Target, a Costars domain-containing protein: MGWRPRGVKRHRSFTPLSLAPAPTTGTPASAMNVEKEVDQLVTEIRRIGAQQGDKFGVSFGTLFDDERCQDIFEAIMGTLRAAKRQKKIEYPGQLLLKGTHDTVFIELLV

Starting design, a minibinder of 78 residues: QSSLSLSEYEFSIRLAELIEPAFEEEYGNYARYIDDIRDLFEEYGLSEEEMRRAMKRYLSAEEFDELMEAVRRAMRRR

In silico complex, binder last:
Amino acid sequence: MGWRPRGVKRHRSFTPLSLAPAPTTGTPASAMNVEKEVDQLVTEIRRIGAQQGDKFGVSFGTLFDDERCQDIFEAIMGTLRAAKRQKKIEYPGQLLLKGTHDTVFIELLV
Amino acid sequence: QSSLSLSEYEFSIRLAELIEPAFEEEYGNYARYIDDIRDLFEEYGLSEEEMRRAMKRYLSAEEFDELMEAVRRAMRRR
Repeated sequence: MGWRPRGVKRHRSFTPLSLAPAPTTGTPASAMNVEKEVDQLVTEIRRIGAQQGDKFGVSFGTLFDDERCQDIFEAIMGTLRAAKRQKKIEYPGQLLLKGTHDTVFIELLV
Repeated sequence: QSSLSLSEYEFSIRLAELIEPAFEEEYGNYARYIDDIRDLFEEYGLSEEEMRRAMKRYLSAEEFDELMEAVRRAMRRR
């Protein structure tokens, strides 16, 4: 399928989408550490999740509405996208919507 | 967590619904949805800071800044 629209920019790369480039690892205390947030997300999913067949995880609605998660993760969808990219969790899509996607299962892979 | 007013919460859901296809199709390309986004902004009349607070759970600060830049650019075109 050849596609050649005029004036279309080629920015389909995922890497530029995380405008928080990797260099944050050199910044200490107050810097948001994506690795720390992803590790904390895994911990919270283990706390509130349940086994479903041979998979362990939690529904998106349950995770989104959890009081501790609301306090810990101000940008929880960003944390979810990072955790999926690191293959720590699996779920369909990129931006889950409260209400519409409440029943989407977020599987813990680690 | 009840830091958001009811209108801020409702706004966050509706804006997230409007922009969700941009995350699925081509990340950060809001051009197709700009008129609907502007209409939603006018409907709720929230300040930029109130909107940023409402969208925190869906968008990182950088993602929200990109959205606002796209909206401002589109409005300057007109």

The site on the target combined helical residues, including Phe64, Gln70, Met77 and Arg81, with a loop running from Gly93 to Thr100. From the binder's third helix, Arg57 and Tyr58 lay against target Phe64, while Ile19, Glu20 and Phe23 of its first helix gathered around target Leu95. Glu63, in its fourth helix, formed a salt bridge with target Arg81.

Everything said here about structure and binding came from computed predictions, not measurements. Each mutant was built on, and compared with, the best design so far, called the baseline. All changes were in the binder.

## Mutant 1: p.Tyr58Leu + p.Glu66Met

Tyr58 rested against target Phe64, Met77, Leu95 and Leu97, hydrogen-bonded to the backbone of Lys98, and used its own backbone to bond to Arg81. Glu66, in helix 4, had no regular partner. The mutant complex was predicted to be looser than the baseline's, and no reliable binding pose emerged. Leucine lacks tyrosine's ring and hydroxyl, a plausible cause, though the two changes were not separated.

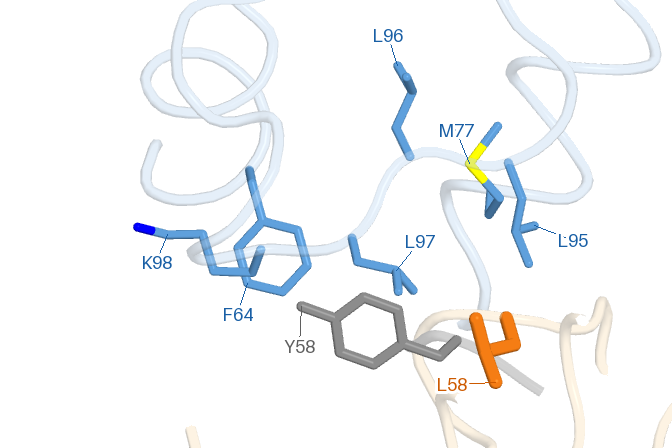
The p.Tyr58Leu change near target Phe64, Met77, Leu95 and Leu97, with the old side chain gray, the new one orange and target residues blue. Here and below, any dashes link polar atoms that lie close in one sampled model; the text follows the consensus of the predictions, so the two can differ.

## Mutant 2: p.Ala16Gly + p.Ala31Ser

Ala16, in helix 1, only grazed target Leu95 and Leu97, and Ala31, in helix 2, made no lasting contact. For this variant, we expected much stronger binding, and it became the baseline. The binder shifted on the target, though Gly16 still grazed both leucines and Ser31 found no partner. Removing a methyl group may have let helix 1 settle better against the loop, but the contacts did not explain the gain, and neither change could be credited alone.

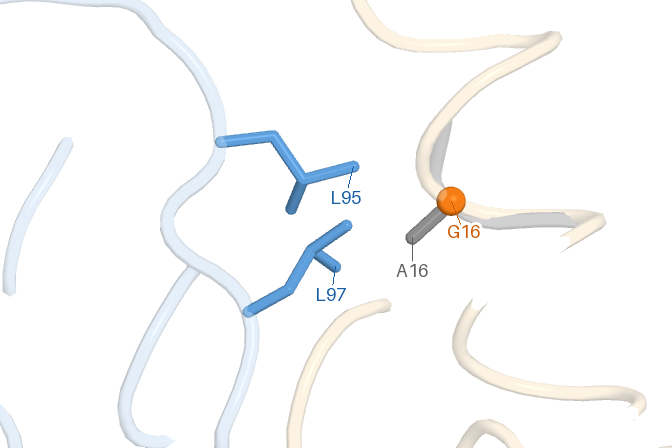
The p.Ala16Gly change near target Leu95 and Leu97, with the old binder laid onto the new pose.

## Mutant 3: p.Glu63Asp

Glu63 formed the salt bridge with target Arg81. The change sharply lowered predicted affinity and left the binder's placement uncertain. Aspartate keeps the negative charge but is one methylene shorter, so the bridge probably depended on reach as well as charge.

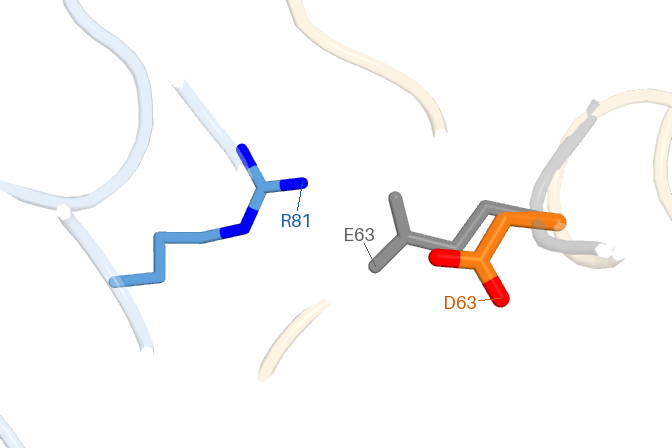
The p.Glu63Asp change near target Arg81, with the mutant laid onto the earlier pose.

## Mutant 4: p.Gly16Asn

Gly16 lightly brushed target Leu95 and Leu97. The complex bearing asparagine was modelled as far looser than the baseline's. Asn16 packed against target Leu97, and the binder moved. The larger, polar side chain probably fitted poorly beside these leucines, in keeping with a preference for very little bulk here.

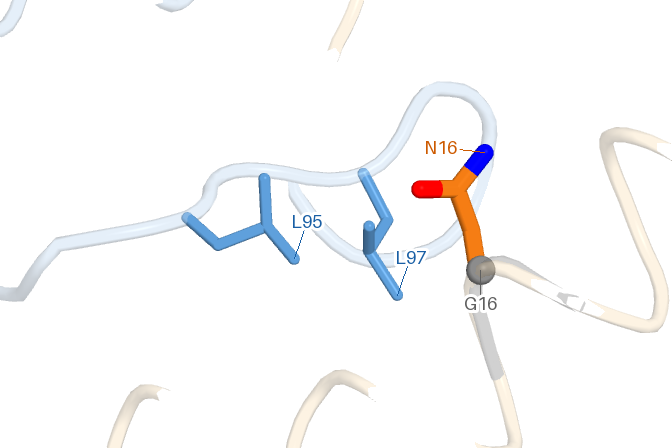
The p.Gly16Asn change near target Leu95 and Leu97, with the old binder laid onto the new pose.

## Mutant 5: p.Arg52Gly + p.Asp65Pro

Neither Arg52, in helix 3, nor Asp65, in helix 4, consistently touched the target. For this pair, we expected much weaker binding than the baseline's. No dependable pose was found. Glycine makes a backbone flexible and proline lacks the amide hydrogen used in helical bonding, so either could have unsettled the fold.

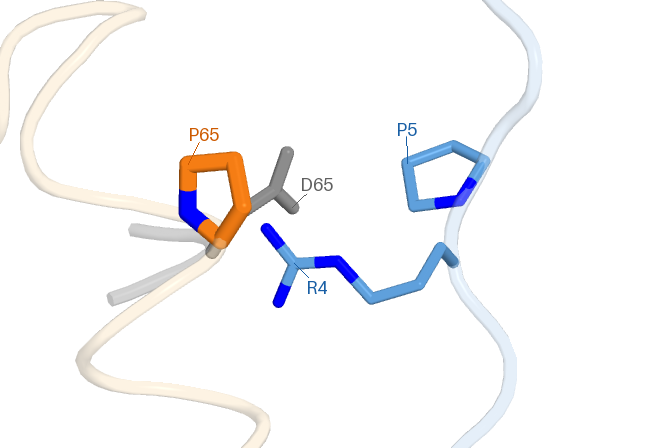
The p.Asp65Pro change near target Arg4 and Pro5, with the mutant laid onto the earlier pose.

## Mutant 6: p.Arg57Lys + p.Asp65Asn

Arg57 lay against target Phe64 and Gln70, hydrogen-bonded to the Phe64 backbone, and made backbone-to-backbone bonds with Ile76 and Met77. Asp65 had no regular partner. Together, the changes greatly reduced computed affinity.

In a shifted pose, Lys57 kept the Phe64 packing and the backbone-to-backbone bonds, but its side chain now bonded to the backbones of target Gln70 and Phe73. Asn65 remained unengaged. Lysine's amine may have been a poor substitute for arginine's flat guanidinium group, although the change at 65 could also have contributed.

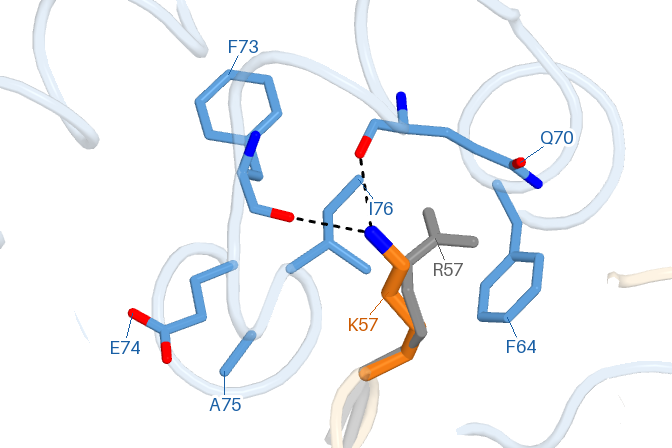
The p.Arg57Lys change near target Phe64, Gln70, Phe73 and Ile76, with the old binder laid onto the new pose.

## Mutant 7: p.Ile13Met + p.Asp65Ile

Ile13, in helix 1, leaned on target Leu97, while Asp65 made no lasting contact. The resulting complex was predicted to be much looser than the baseline's. The binder moved, with Met13 resting on target Lys98 instead and Ile65 finding no partner. Flexible methionine may have matched Leu97 less well than branched isoleucine, or losing Asp65 may have mattered indirectly.

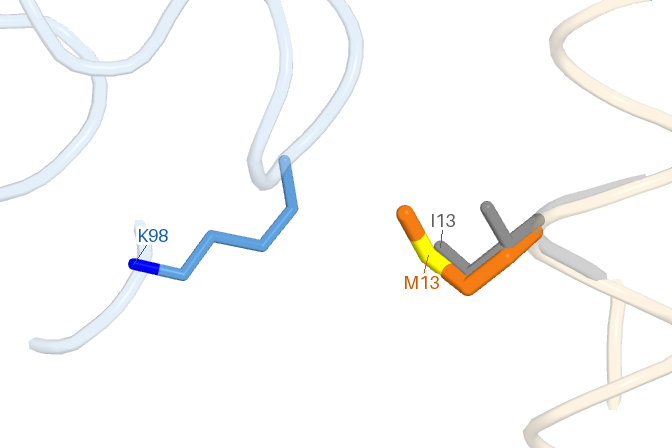
The p.Ile13Met change near target Lys98, with the old binder laid onto the new pose.

## Mutant 8: p.Tyr58Phe + p.Asp65Tyr

Tyr58 sat among target Phe64, Met77, Leu95 and Leu97 and bonded to the Lys98 backbone, whereas Asp65 had no steady partner. For this variant, we expected far weaker binding than the baseline's. It could not be placed reliably on the target. Phenylalanine keeps the ring but lacks the hydroxyl, suggesting that the bond to Lys98 mattered, though the accompanying change at 65 again clouded the reading.

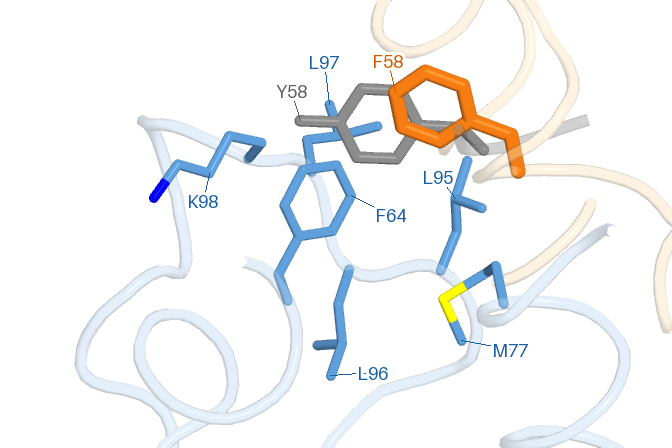
The p.Tyr58Phe change near target Phe64, Met77, Leu95, Leu97 and Lys98.

## Mutant 9: p.Ile19Leu

Ile19, in helix 1, packed against target Leu95. The change raised predicted affinity and was carried forward into the baseline. Binder Leu19 still touched Leu95, but the pose shifted, and binder Glu20 exchanged its packing on Leu95 for packing on target Gln94 and hydrogen bonds to the backbones of both residues. Leucine branches farther from the main chain than isoleucine, which may have let the helix sit where Glu20 could reach the loop's backbone.

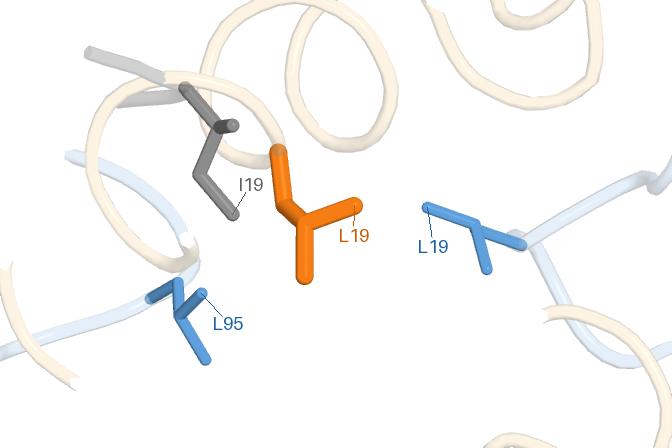
The p.Ile19Leu change near target Leu95 and the target's own Leu19.

## Mutant 10: p.Glu66Arg

Glu66 just brushed target Leu17. The complex with arginine here was computed to be far looser than the baseline's. Arg66 had no steady partner, and the repositioned binder brought Phe41, Met68 and Val71 against target Trp3. Meanwhile, binder Leu19 lost target Leu95, and binder Glu20 lost target Gln94. The charge reversal may have favored another pose, whose new packing did not make up for the lost loop contacts.

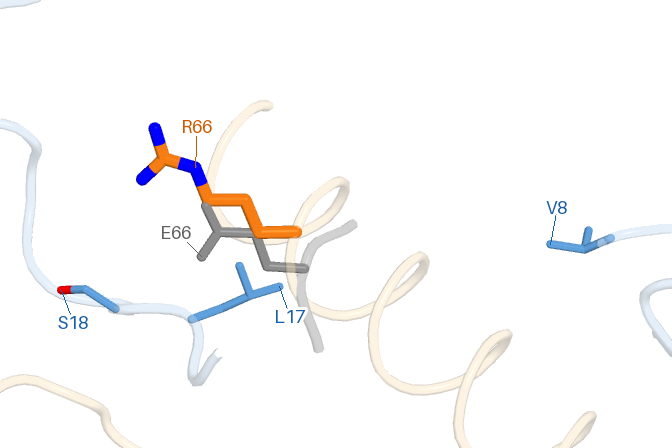
The p.Glu66Arg change near target Val8, Leu17 and Ser18.

## Mutant 11: p.Met68Val

Met68, in helix 4, made no lasting contact with the target. For this variant, we expected binding about on par with the baseline's, and the change was not kept. The pose shifted, but Val68 was likewise unengaged, which probably explained why a smaller hydrophobic residue was tolerated.

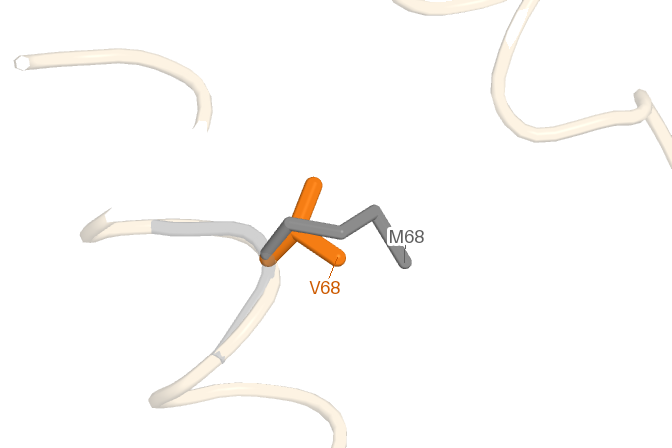
The p.Met68Val change, with the old binder laid onto the new pose and no target residue close enough to draw.

## Mutant 12: p.Tyr27Gly

Tyr27, in the loop after helix 1, had no regular target partner. Replacing it cut modelled affinity steeply. Gly27 had no partner either, but the binder moved and Glu20 lost its hold on target Gln94 and Leu95. The tyrosine may have braced the binder so that helix 1 met the target loop.

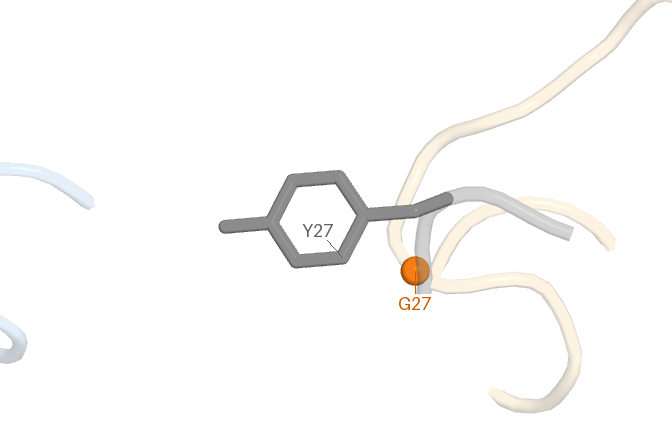
The p.Tyr27Gly change, with the old binder laid onto the new pose and no target residue within drawing range.

## Mutant 13: p.Phe23Val + p.Arg57Phe

Phe23 lay against target Arg81, Gln94 and Leu95, while Arg57 engaged target Phe64, Gln70, Ile76 and Met77. The complex bearing both changes was predicted to be much looser than the baseline's, and no trustworthy pose emerged. Valine offers less surface than an aromatic ring, and phenylalanine cannot make arginine's side-chain hydrogen bonds, so either loss could have been responsible.

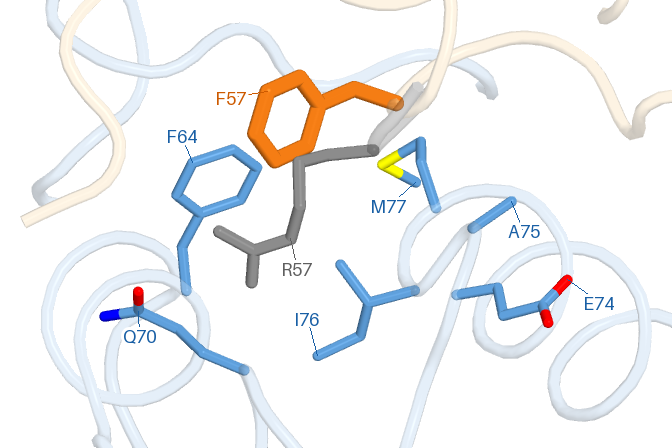
The p.Arg57Phe change near target Phe64, Gln70, Ile76 and Met77, with the mutant laid onto the earlier pose.

## Mutant 14: p.Arg76Trp

Arg76, late in helix 4, did not consistently touch the target. With tryptophan there, we expected much weaker binding than the baseline's. Trp76 gained no partner, yet binder Tyr9 and Glu20 lost their bonds to the backbones of target Lys98 and Gln94, respectively, and binder Leu19 left target Leu95. The contacts did not reveal how the effect travelled so far.

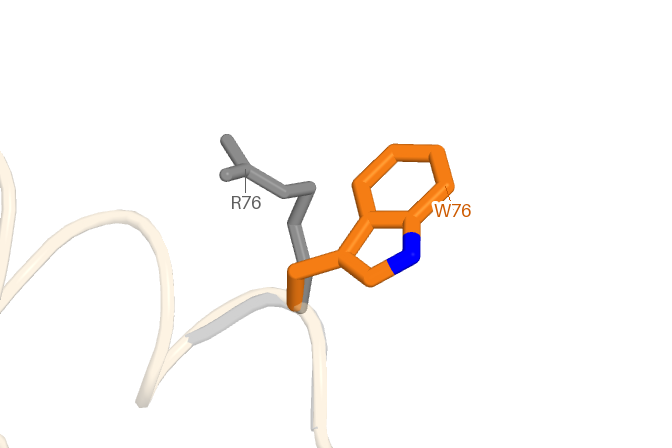
The p.Arg76Trp change, with the old binder laid onto the new pose and no target residue near enough to show.

## Mutant 15: p.Phe23Tyr + p.Arg73Glu

Phe23 touched target Arg81, Gln94 and Leu95, and Arg73, in helix 4, had no steady partner. The pair greatly lowered predicted affinity.

Tyr23 kept Arg81 and Leu95 but lost Gln94, while Glu73 grazed target Met1 and Trp3. In the shifted pose, binder Glu24 and Lys56 met target Gly93 and Glu74, respectively, but binder Leu19 lost Leu95 and Glu20 lost Gln94. The added hydroxyl may have displaced helix 1, though the charge reversal at 73 could not be excluded.

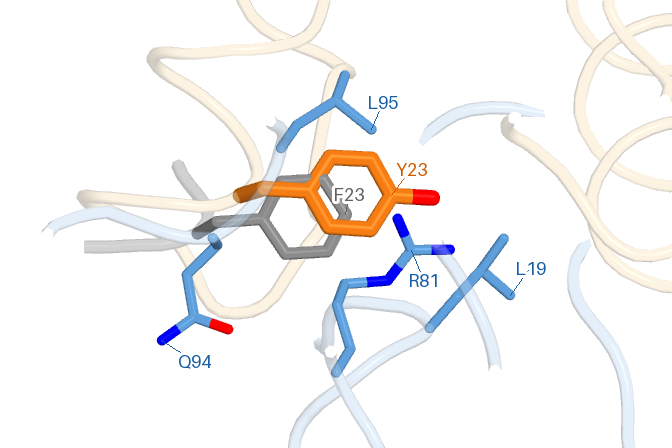
The p.Phe23Tyr change near target Leu19, Arg81, Gln94 and Leu95.

## Mutant 16: p.Glu66Trp

Glu66 made only glancing contact with target Leu17. This complex was modelled as far looser than the baseline's. Trp66 packed against Leu17, but the binder shifted, and its Tyr9, Leu19 and Glu20 lost contacts with target Lys98, Leu95 and Gln94, respectively. As with arginine, extra bulk or the loss of negative charge may have drawn the binder off the loop.

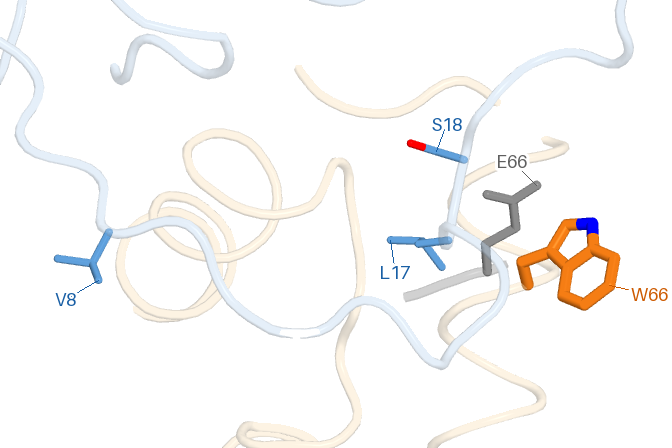
The p.Glu66Trp change near target Val8, Leu17 and Ser18.

## Mutant 17: p.Arg72Thr

Arg72, in helix 4, had no lasting target contact. For this variant, we expected weaker binding than the baseline's. The pose shifted and Thr72 found no partner, so the contacts offered no explanation. Threonine's lower tendency to form helices was one possible cause.

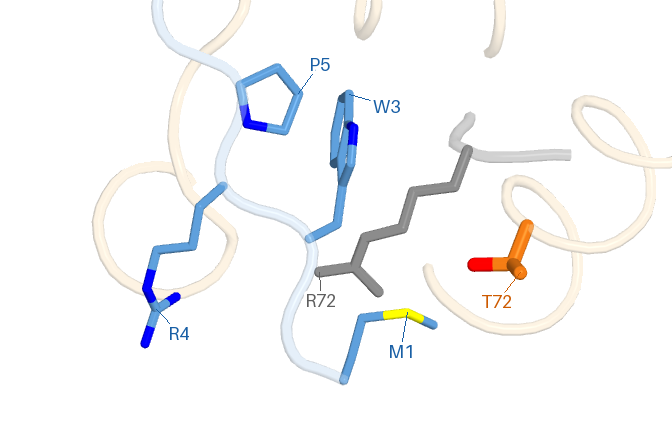
The p.Arg72Thr change near target Met1, Trp3, Arg4 and Pro5.

## The best design and what the target favored

The best design was mutant 9, carrying p.Ala16Gly + p.Ile19Leu + p.Ala31Ser, and it was predicted to bind far better than the starting design.

Its sequence: QSSLSLSEYEFSIRLGELLEPAFEEEYGNYSRYIDDIRDLFEEYGLSEEEMRRAMKRYLSAEEFDELMEAVRRAMRRR

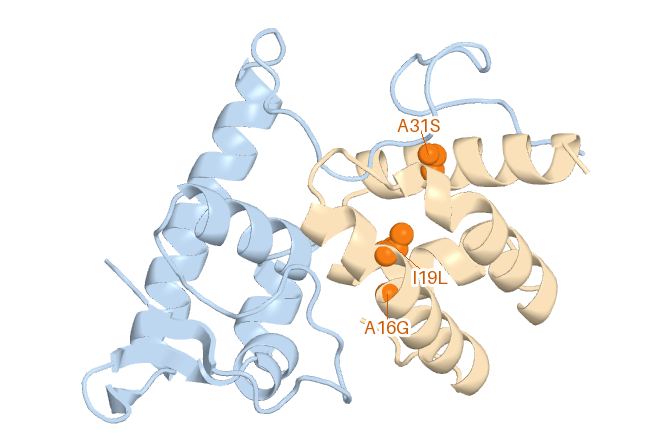
The whole final complex, with the target pale blue, the binder pale orange and side chains that differ from the start as orange spheres.

The predictions favored a binder that held both the target's helical patch and the loop around Leu95. At the patch, they favored Arg57 for packing and hydrogen bonding at target Phe64, Tyr58 with a ring for the hydrophobic cluster and a hydroxyl for the Lys98 backbone, and Glu63, long enough to reach target Arg81. Along the loop, they favored tiny Gly16, hydrophobic Leu19 and Phe23 against target Leu95, and Tyr9 and Glu20 bonding to the target's backbone. Among these, only positions 16, 19 and 63 were changed alone, so the other preferences were less certain.

The predictions argued against shortening the acid at 63, putting asparagine at 16, or placing a large, nonacidic residue at 66. They also counselled care with residues outside the interface, such as binder Tyr27, Arg72, Arg76 and possibly Asp65. New contacts elsewhere never compensated, in these models, for loosening the hold of helix 1 on target Gln94 and Leu95.